# Designing a minibinder for a Mop domain-containing protein

The target was a bacterial Mop domain-containing protein.

Target sequence: MKTSARNVFHGKVVAVRSGAVNDEVELSVEGGQTIVASITQASTEKLGLKPGVEAMALIKASFVLLMNDAEDYLLSTRNQFNGTVAKVTPGAVNAEVLVDLPGGAGITSIVTMGSVDKLQLAPGKKVTAIVKAMHVILAVSK

Starting binder: SDDIVWDDDIAQQLRAQWQDVRENGDQEEINDFKEFVRDLFSDMVAEGSMTEAEADEFMAMMDSES

The two are predicted to dock like this:
Amino acid sequence: MKTSARNVFHGKVVAVRSGAVNDEVELSVEGGQTIVASITQASTEKLGLKPGVEAMALIKASFVLLMNDAEDYLLSTRNQFNGTVAKVTPGAVNAEVLVDLPGGAGITSIVTMGSVDKLQLAPGKKVTAIVKAMHVILAVSK
Amino acid sequence: SDDIVWDDDIAQQLRAQWQDVRENGDQEEINDFKEFVRDLFSDMVAEGSMTEAEADEFMAMMDSES
């Protein structure tokens, strides 16, 4: 599978919390991060998601937003990952930005070239990667 | 190492994301989401994790709704 358009994280469910509309599922992924997904109760039941279940999280790269310094903001998003830009691969309109996370994992974002300039994205730049819980797809291994 | 197998639950999750993009996204975001799904399905078909018929059916659904 190509990593240029999407991110896949392997992990284990650590919590499932029922909400008014959807369940929130917390996945402890390899590398030490916790990813939160918001999925329907029907999906939680069909996938058998409960603490201890092995699962994968899939995230479209353009759903990964980048900010310079989230410490200056109160953010409502459930997934905020502090990291360091490892690589910027420019294209005509967009760039792929690889961000190194603590624990050795990486996350790829696709941003506009305008955003690369505005945020001054370059290797070594500290950034926060932000992902909405509804933009996380969960799958289980069989 | 990243084999996601197509099933009703993956379909439901993608449809939920599609519905959000349809309702709240502009045409650029709609086209980008379709391209993402097409690329994902191309990889899954090549790996044997999804049939071409399943991919075509989902793509046709998105095209009919946009």

All structures and binding outcomes here were predicted from modelled complexes rather than measured.

## D43→K

In the D43→K variant, predicted recognition of the target was poorer than in the starting design. Binder D43, in helix 2, had formed a salt bridge with target R6. Lysine probably replaced attraction with repulsion, though the variant could not be placed reliably.

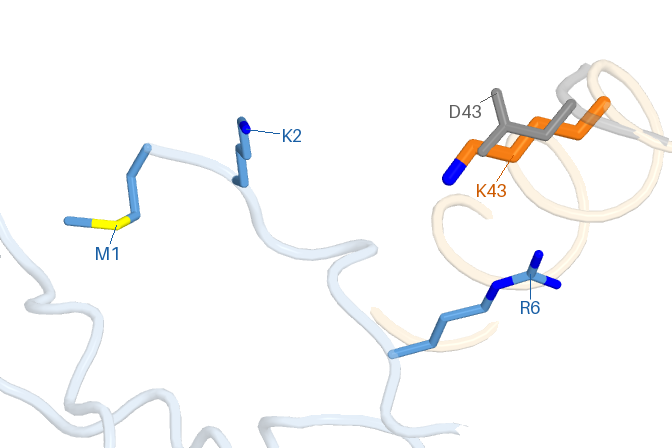
D43→K near target M1, K2 and R6, with the old side chain gray, the new one orange and target residues blue. Dashes in these pictures mark polar contacts in a single prediction; a bond that most other predictions lack is treated as absent in the text.

## F36→E

F36→E was likely a setback. Binder F36, in helix 2, had rested against target K60. Glutamate could in principle pair with lysine, but no convincing complex emerged, suggesting that a ring against the lysine's hydrocarbon stem mattered more.

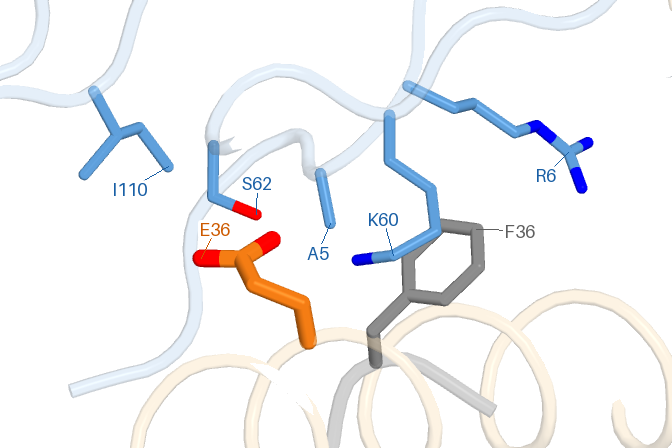
F36→E with target A5, R6 and K60.

## Q13→E

The predicted consequence of Q13→E for complex formation was a large loss. Binder Q13, in helix 1, had touched target I39 and I137 and hydrogen-bonded to the L138 backbone. The new geometry was uncertain, but glutamate lacks the amide's hydrogen-bond donor and would put charge beside nonpolar groups.

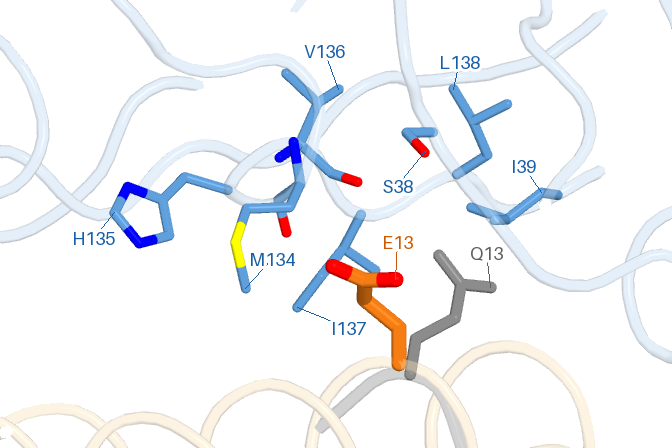
Q13→E overlaid on the earlier pose, with target I39, I137 and L138.

## S1→H/Q13→S

S1→H/Q13→S was predicted to bind more loosely than the best design so far, still the starting sequence. Binder S1, in the opening loop, had only grazed target H10. Serine was plausibly too short to replace binder Q13, but paired mutations and an unreliable model left the cause open.

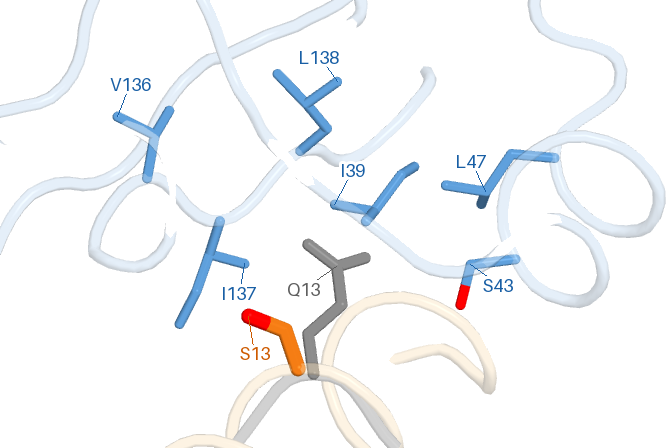
Q13→S overlaid on the earlier pose, with target I39, I137 and L138.

## F36→W

The thing to know about F36→W was that it strengthened the predicted interaction. Tryptophan kept the contact with target K60, reached R6 and hydrogen-bonded to the A5 backbone. Its larger ring and NH donor probably suited this mixture of side-chain stems and backbone. The mutation was carried forward.

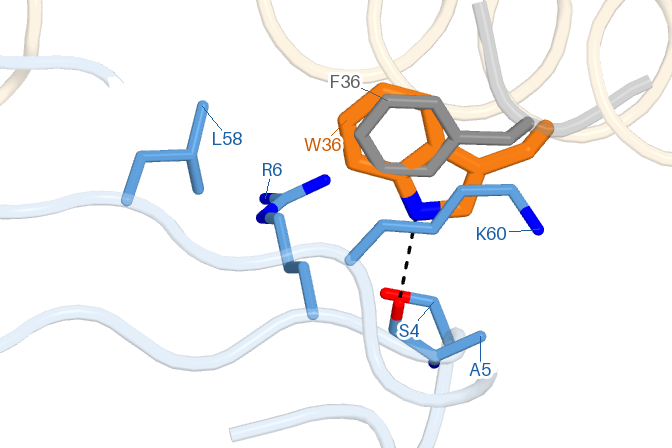
F36→W with target A5, R6 and K60.

## L40→Y

In the L40→Y variant, predicted recognition was far poorer. Binder L40, in helix 2, had lain against target R6, also the partner of binder W36 and D43. Tyrosine may have crowded this cluster, although no dependable structure showed how.

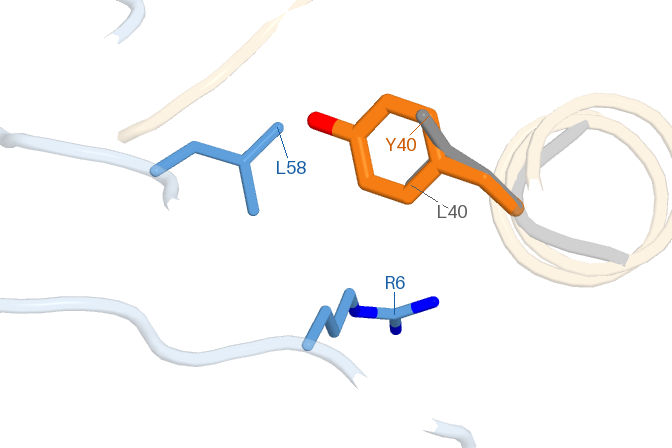
L40→Y overlaid on the earlier pose, with target R6 and L58.

## V5→M/L14→A

V5→M/L14→A was likely a step backward. At binder loop position 5, methionine kept valine's contact with target K142 and added S141. Position 14, in helix 1, skimmed target I137 before and after. Elsewhere, binder D9 and I10 gained contacts, while binder D2 lost its packing against target H10, and binder I4 against target L58 and A139. Those loop losses may have outweighed the gains, but neither mutation could be singled out.

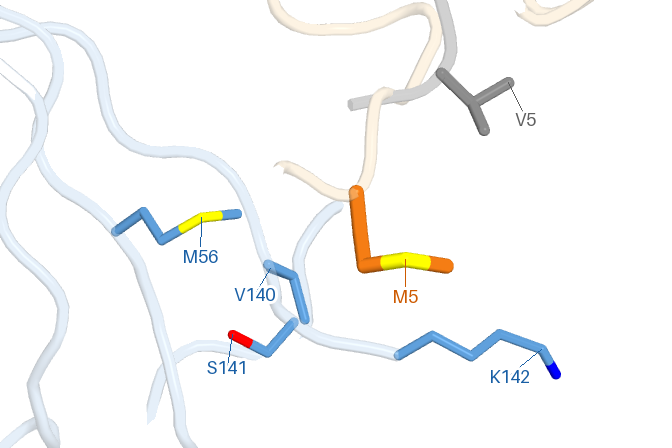
V5→M with target S141 and K142, the old binder overlaid on the new pose.

## Q13→G

For complex formation, Q13→G meant a large predicted loss. Glycine removed the side chain that had met target I39, I137 and L138 and bonded to the L138 backbone, and it may also have destabilized helix 1. The binder's placement became uncertain.

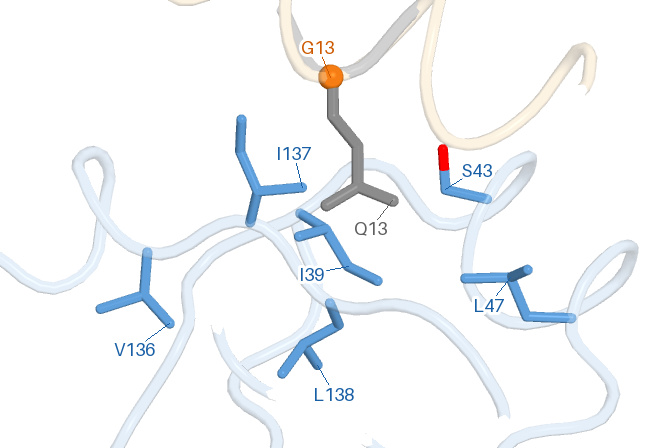
Q13→G overlaid on the earlier pose, with target I39, I137 and L138.

## D43→L

D43→L was expected to bind far more loosely than the best design so far. Leucine resembles aspartate in shape but cannot form a salt bridge with target R6. No trustworthy arrangement emerged, yet together with the lysine result, this pointed to a need for negative charge.

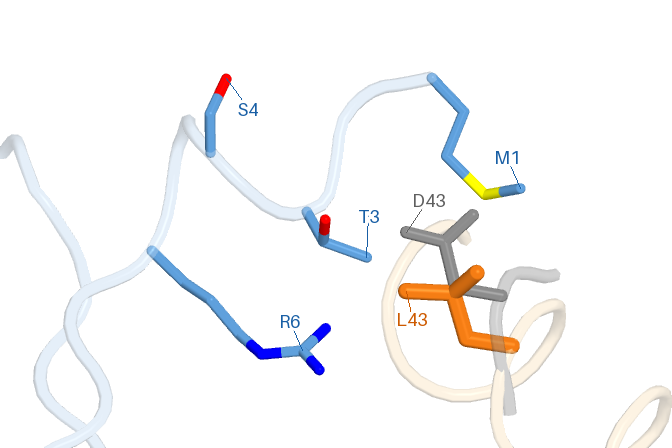
D43→L with target T3, S4 and R6.

## Q17→D

The main point about Q17→D was that it greatly weakened the predicted interaction. Binder Q17, in helix 1, had hydrogen-bonded to the backbone of target M134 and H135 and leaned on H135 and I137. The model was inconclusive, but the shorter aspartate probably lost that reach while bringing charge to a largely nonpolar patch.

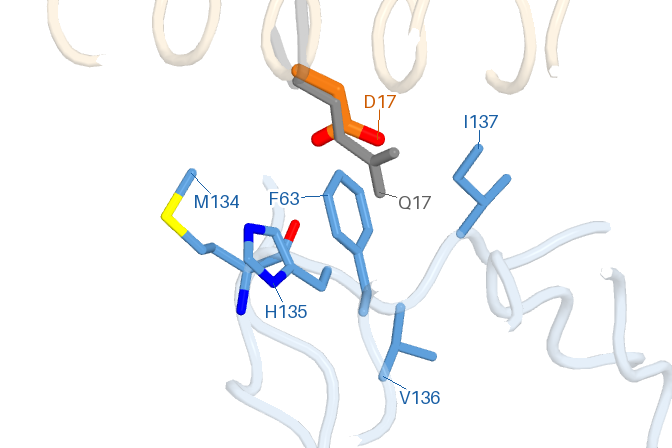
Q17→D overlaid on the earlier pose, with target M134, H135 and I137.

## D3→N/Q12→D

In the D3→N/Q12→D variant, predicted recognition was about the same. Binder loop position 3 brushed target M56 either way. In helix 1, binder D12 lost glutamine's hydrogen bond to target S43 and found no lasting partner, suggesting that this bond was dispensable. The variant was not kept.

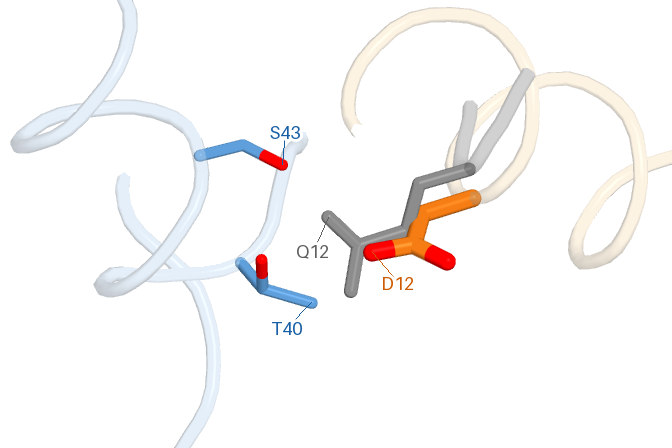
Q12→D with target T40 and S43.

## I4→E

I4→E was likely a setback. Binder I4 had seated the loop on target M56, L58 and A139, whereas glutamate made no stable contact, as expected for a charge facing nonpolar surface. The binder shifted: its D9 gained a hydrogen bond to target S43, but its D2, I10 and W36 lost interactions with target H10, A139 and A5, respectively.

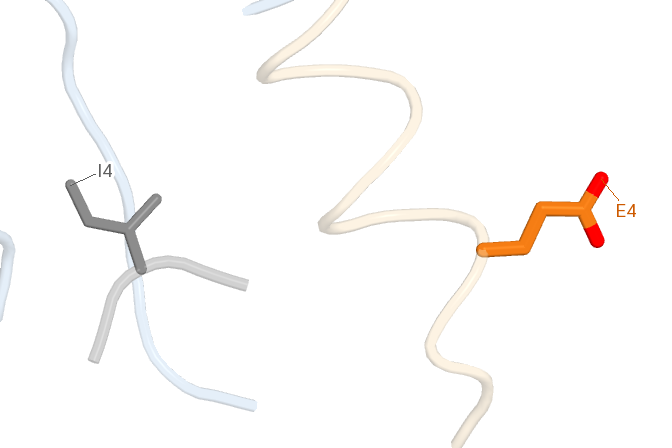
I4→E, the old binder overlaid on the new pose, with no target residue near enough to draw.

## F33→W/W36→Y

F33→W/W36→Y made little predicted difference to complex formation. In helix 2, binder W33 met target K60 and F63 just as phenylalanine had. Binder Y36 kept target K60 and picked up S4, but lost R6 and the A5 hydrogen bond. Both sites seemed to tolerate other aromatic rings, though opposing effects could have cancelled. The best design so far retained F33 and W36.

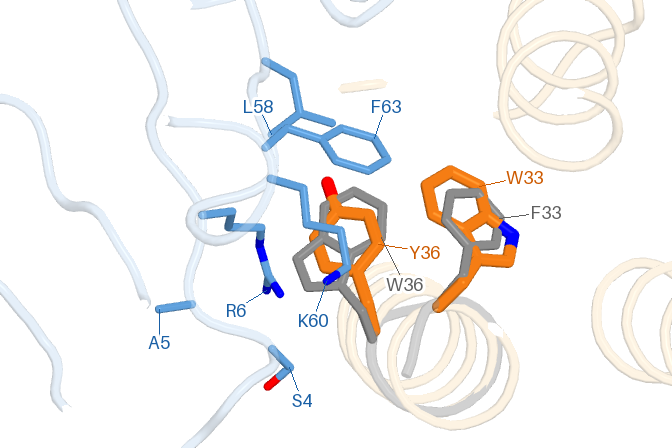
F33→W/W36→Y with target S4, A5, R6, K60 and F63.

## I10→A

I10→A was predicted to bind much more loosely. Binder I10, in helix 1, had covered target A139. Alanine probably left a gap over so small a partner, although the complex could not be modelled with confidence.

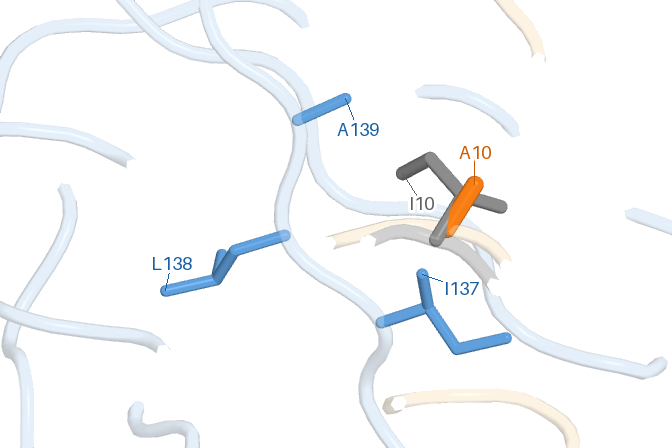
I10→A overlaid on the earlier pose, with target I137, L138 and A139.

## D3→N/Q17→I

The thing to know about D3→N/Q17→I was that it strengthened the modelled interaction. Binder I17 gave up glutamine's backbone hydrogen bonds, kept target H135 and I137, and added F63. Binder D20 also gained a hydrogen bond to target H135, while binder position 3 still only grazed target M56. Better nonpolar packing was a plausible explanation, but Q17→I was never tested alone. Both mutations were carried forward.

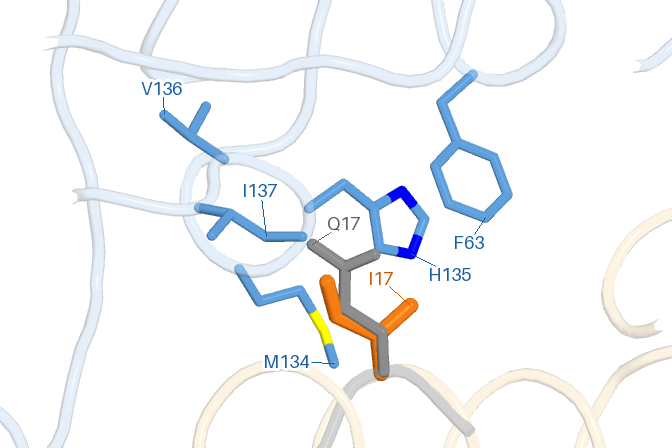
Q17→I with target F63, H135 and I137.

## D39→E/D43→T

In the D39→E/D43→T variant, predicted recognition was poorer. In helix 2, binder position 39 exchanged packing against target S4 for a glancing contact with T3, and threonine lost the salt bridge to target R6. Binder I4 also lost target M56. The missing charge fitted the earlier results at position 43, though either mutation could have contributed.

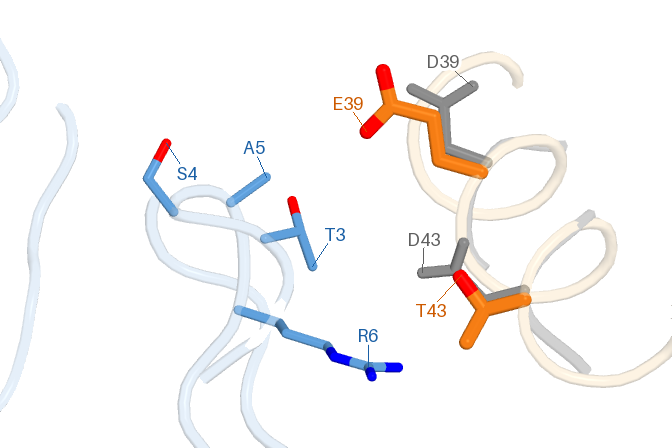
D39→E/D43→T with target T3, S4 and R6.

## N3→D/I17→M

N3→D/I17→M was likely a major setback. Binder M17 touched target F63, H135 and I137 as isoleucine had, and binder position 3 stayed at the fringe of target M56. Binder D2 lost a hydrogen bond to target H10, but the contacts did not readily explain so large a drop.

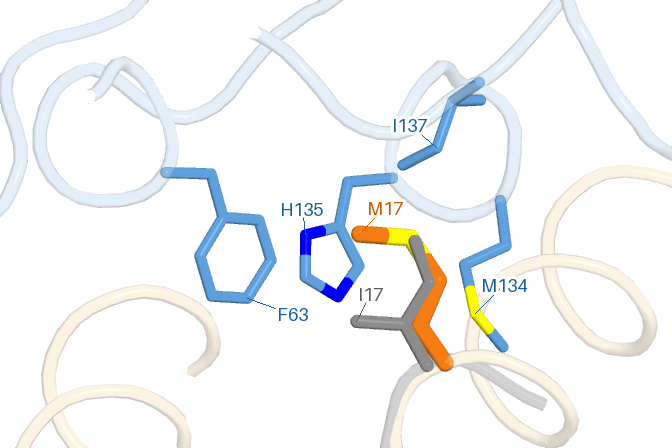
I17→M with target F63, H135 and I137.

## D9→A

The predicted consequence of D9→A for complex formation was a gain. Binder D9, in helix 1, had lain against target K46 and L47, forming a salt bridge with K46. Alanine gave up the bridge but kept both neighbours and added target S43, while binder I4 lost target M56. An exposed salt bridge can be worth little, and alanine may have steadied the helix and better suited the nearby leucine. The mutation was carried forward.

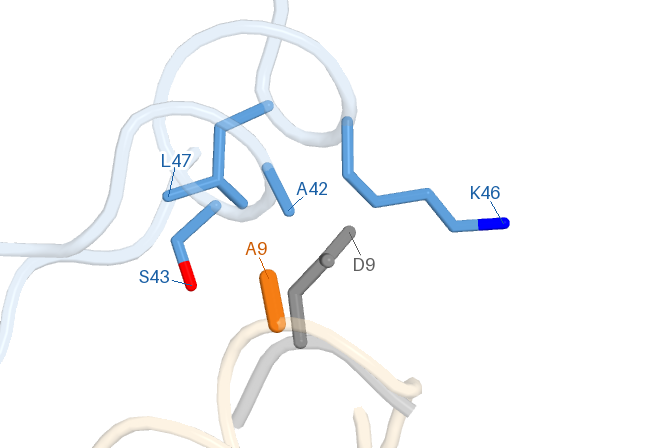
D9→A with target S43, K46 and L47.

## I17→H/E35→L

I17→H/E35→L was predicted to bind far more loosely than the best design so far. Binder H17 kept target H135 and I137 and hydrogen-bonded to the M134 backbone, but lost F63. In helix 2, binder L35 did not maintain glutamate's contact with target T3. Either loss may have mattered.

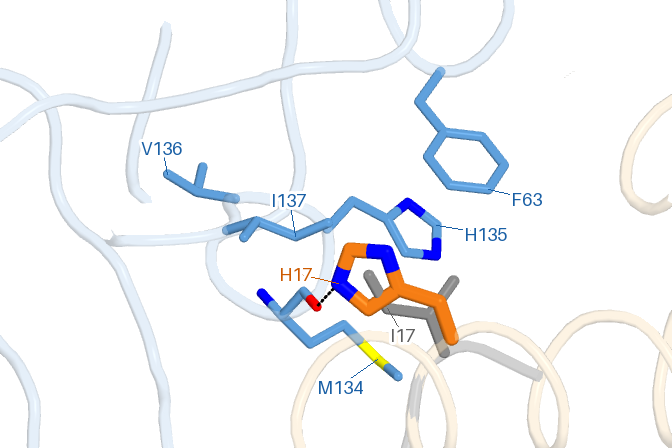
I17→H with target F63, M134, H135 and I137.

## The final design

The best design overall carried D3→N/D9→A/Q17→I/F36→W. It had a confidently modelled interface and was predicted to bind far better than the start.

Final sequence: SDNIVWDDAIAQQLRAIWQDVRENGDQEEINDFKEWVRDLFSDMVAEGSMTEAEADEFMAMMDSES

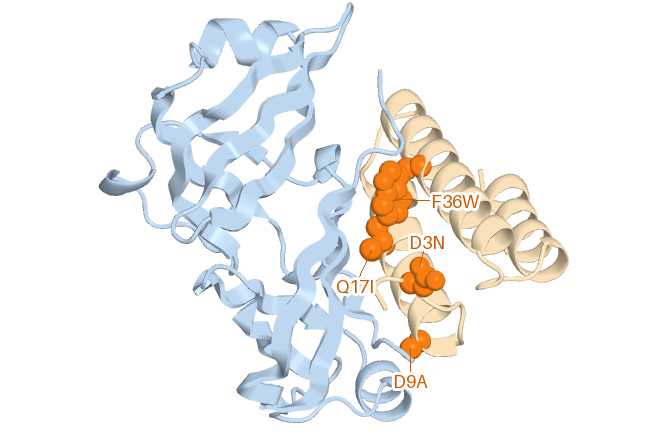
The final complex, with the target pale blue, the binder pale orange and the side chains that differ from the start as orange spheres.

## What the predictions favored

Along the binder's opening loop and helix 1, the predictions favored substantial nonpolar side chains: I4 against target L58 and A139, and I10 over target A139. Binder Q13 combined packing with a hydrogen bond to the target's L138 backbone, and every variant replacing it fared worse. Alanine was preferred to aspartate at position 9. Isoleucine at 17, facing target F63, H135 and I137, was favored in the company of binder N3.

In helix 2, they favored an aromatic ring at 36 against target K60, with tryptophan ahead of phenylalanine, plus leucine at 40 and aspartate at 43 to engage target R6. They argued against acidic side chains at binder positions 4, 13, 17 and 36, trimming 10 or 13, placing tyrosine at 40, and removing the negative charge at 43.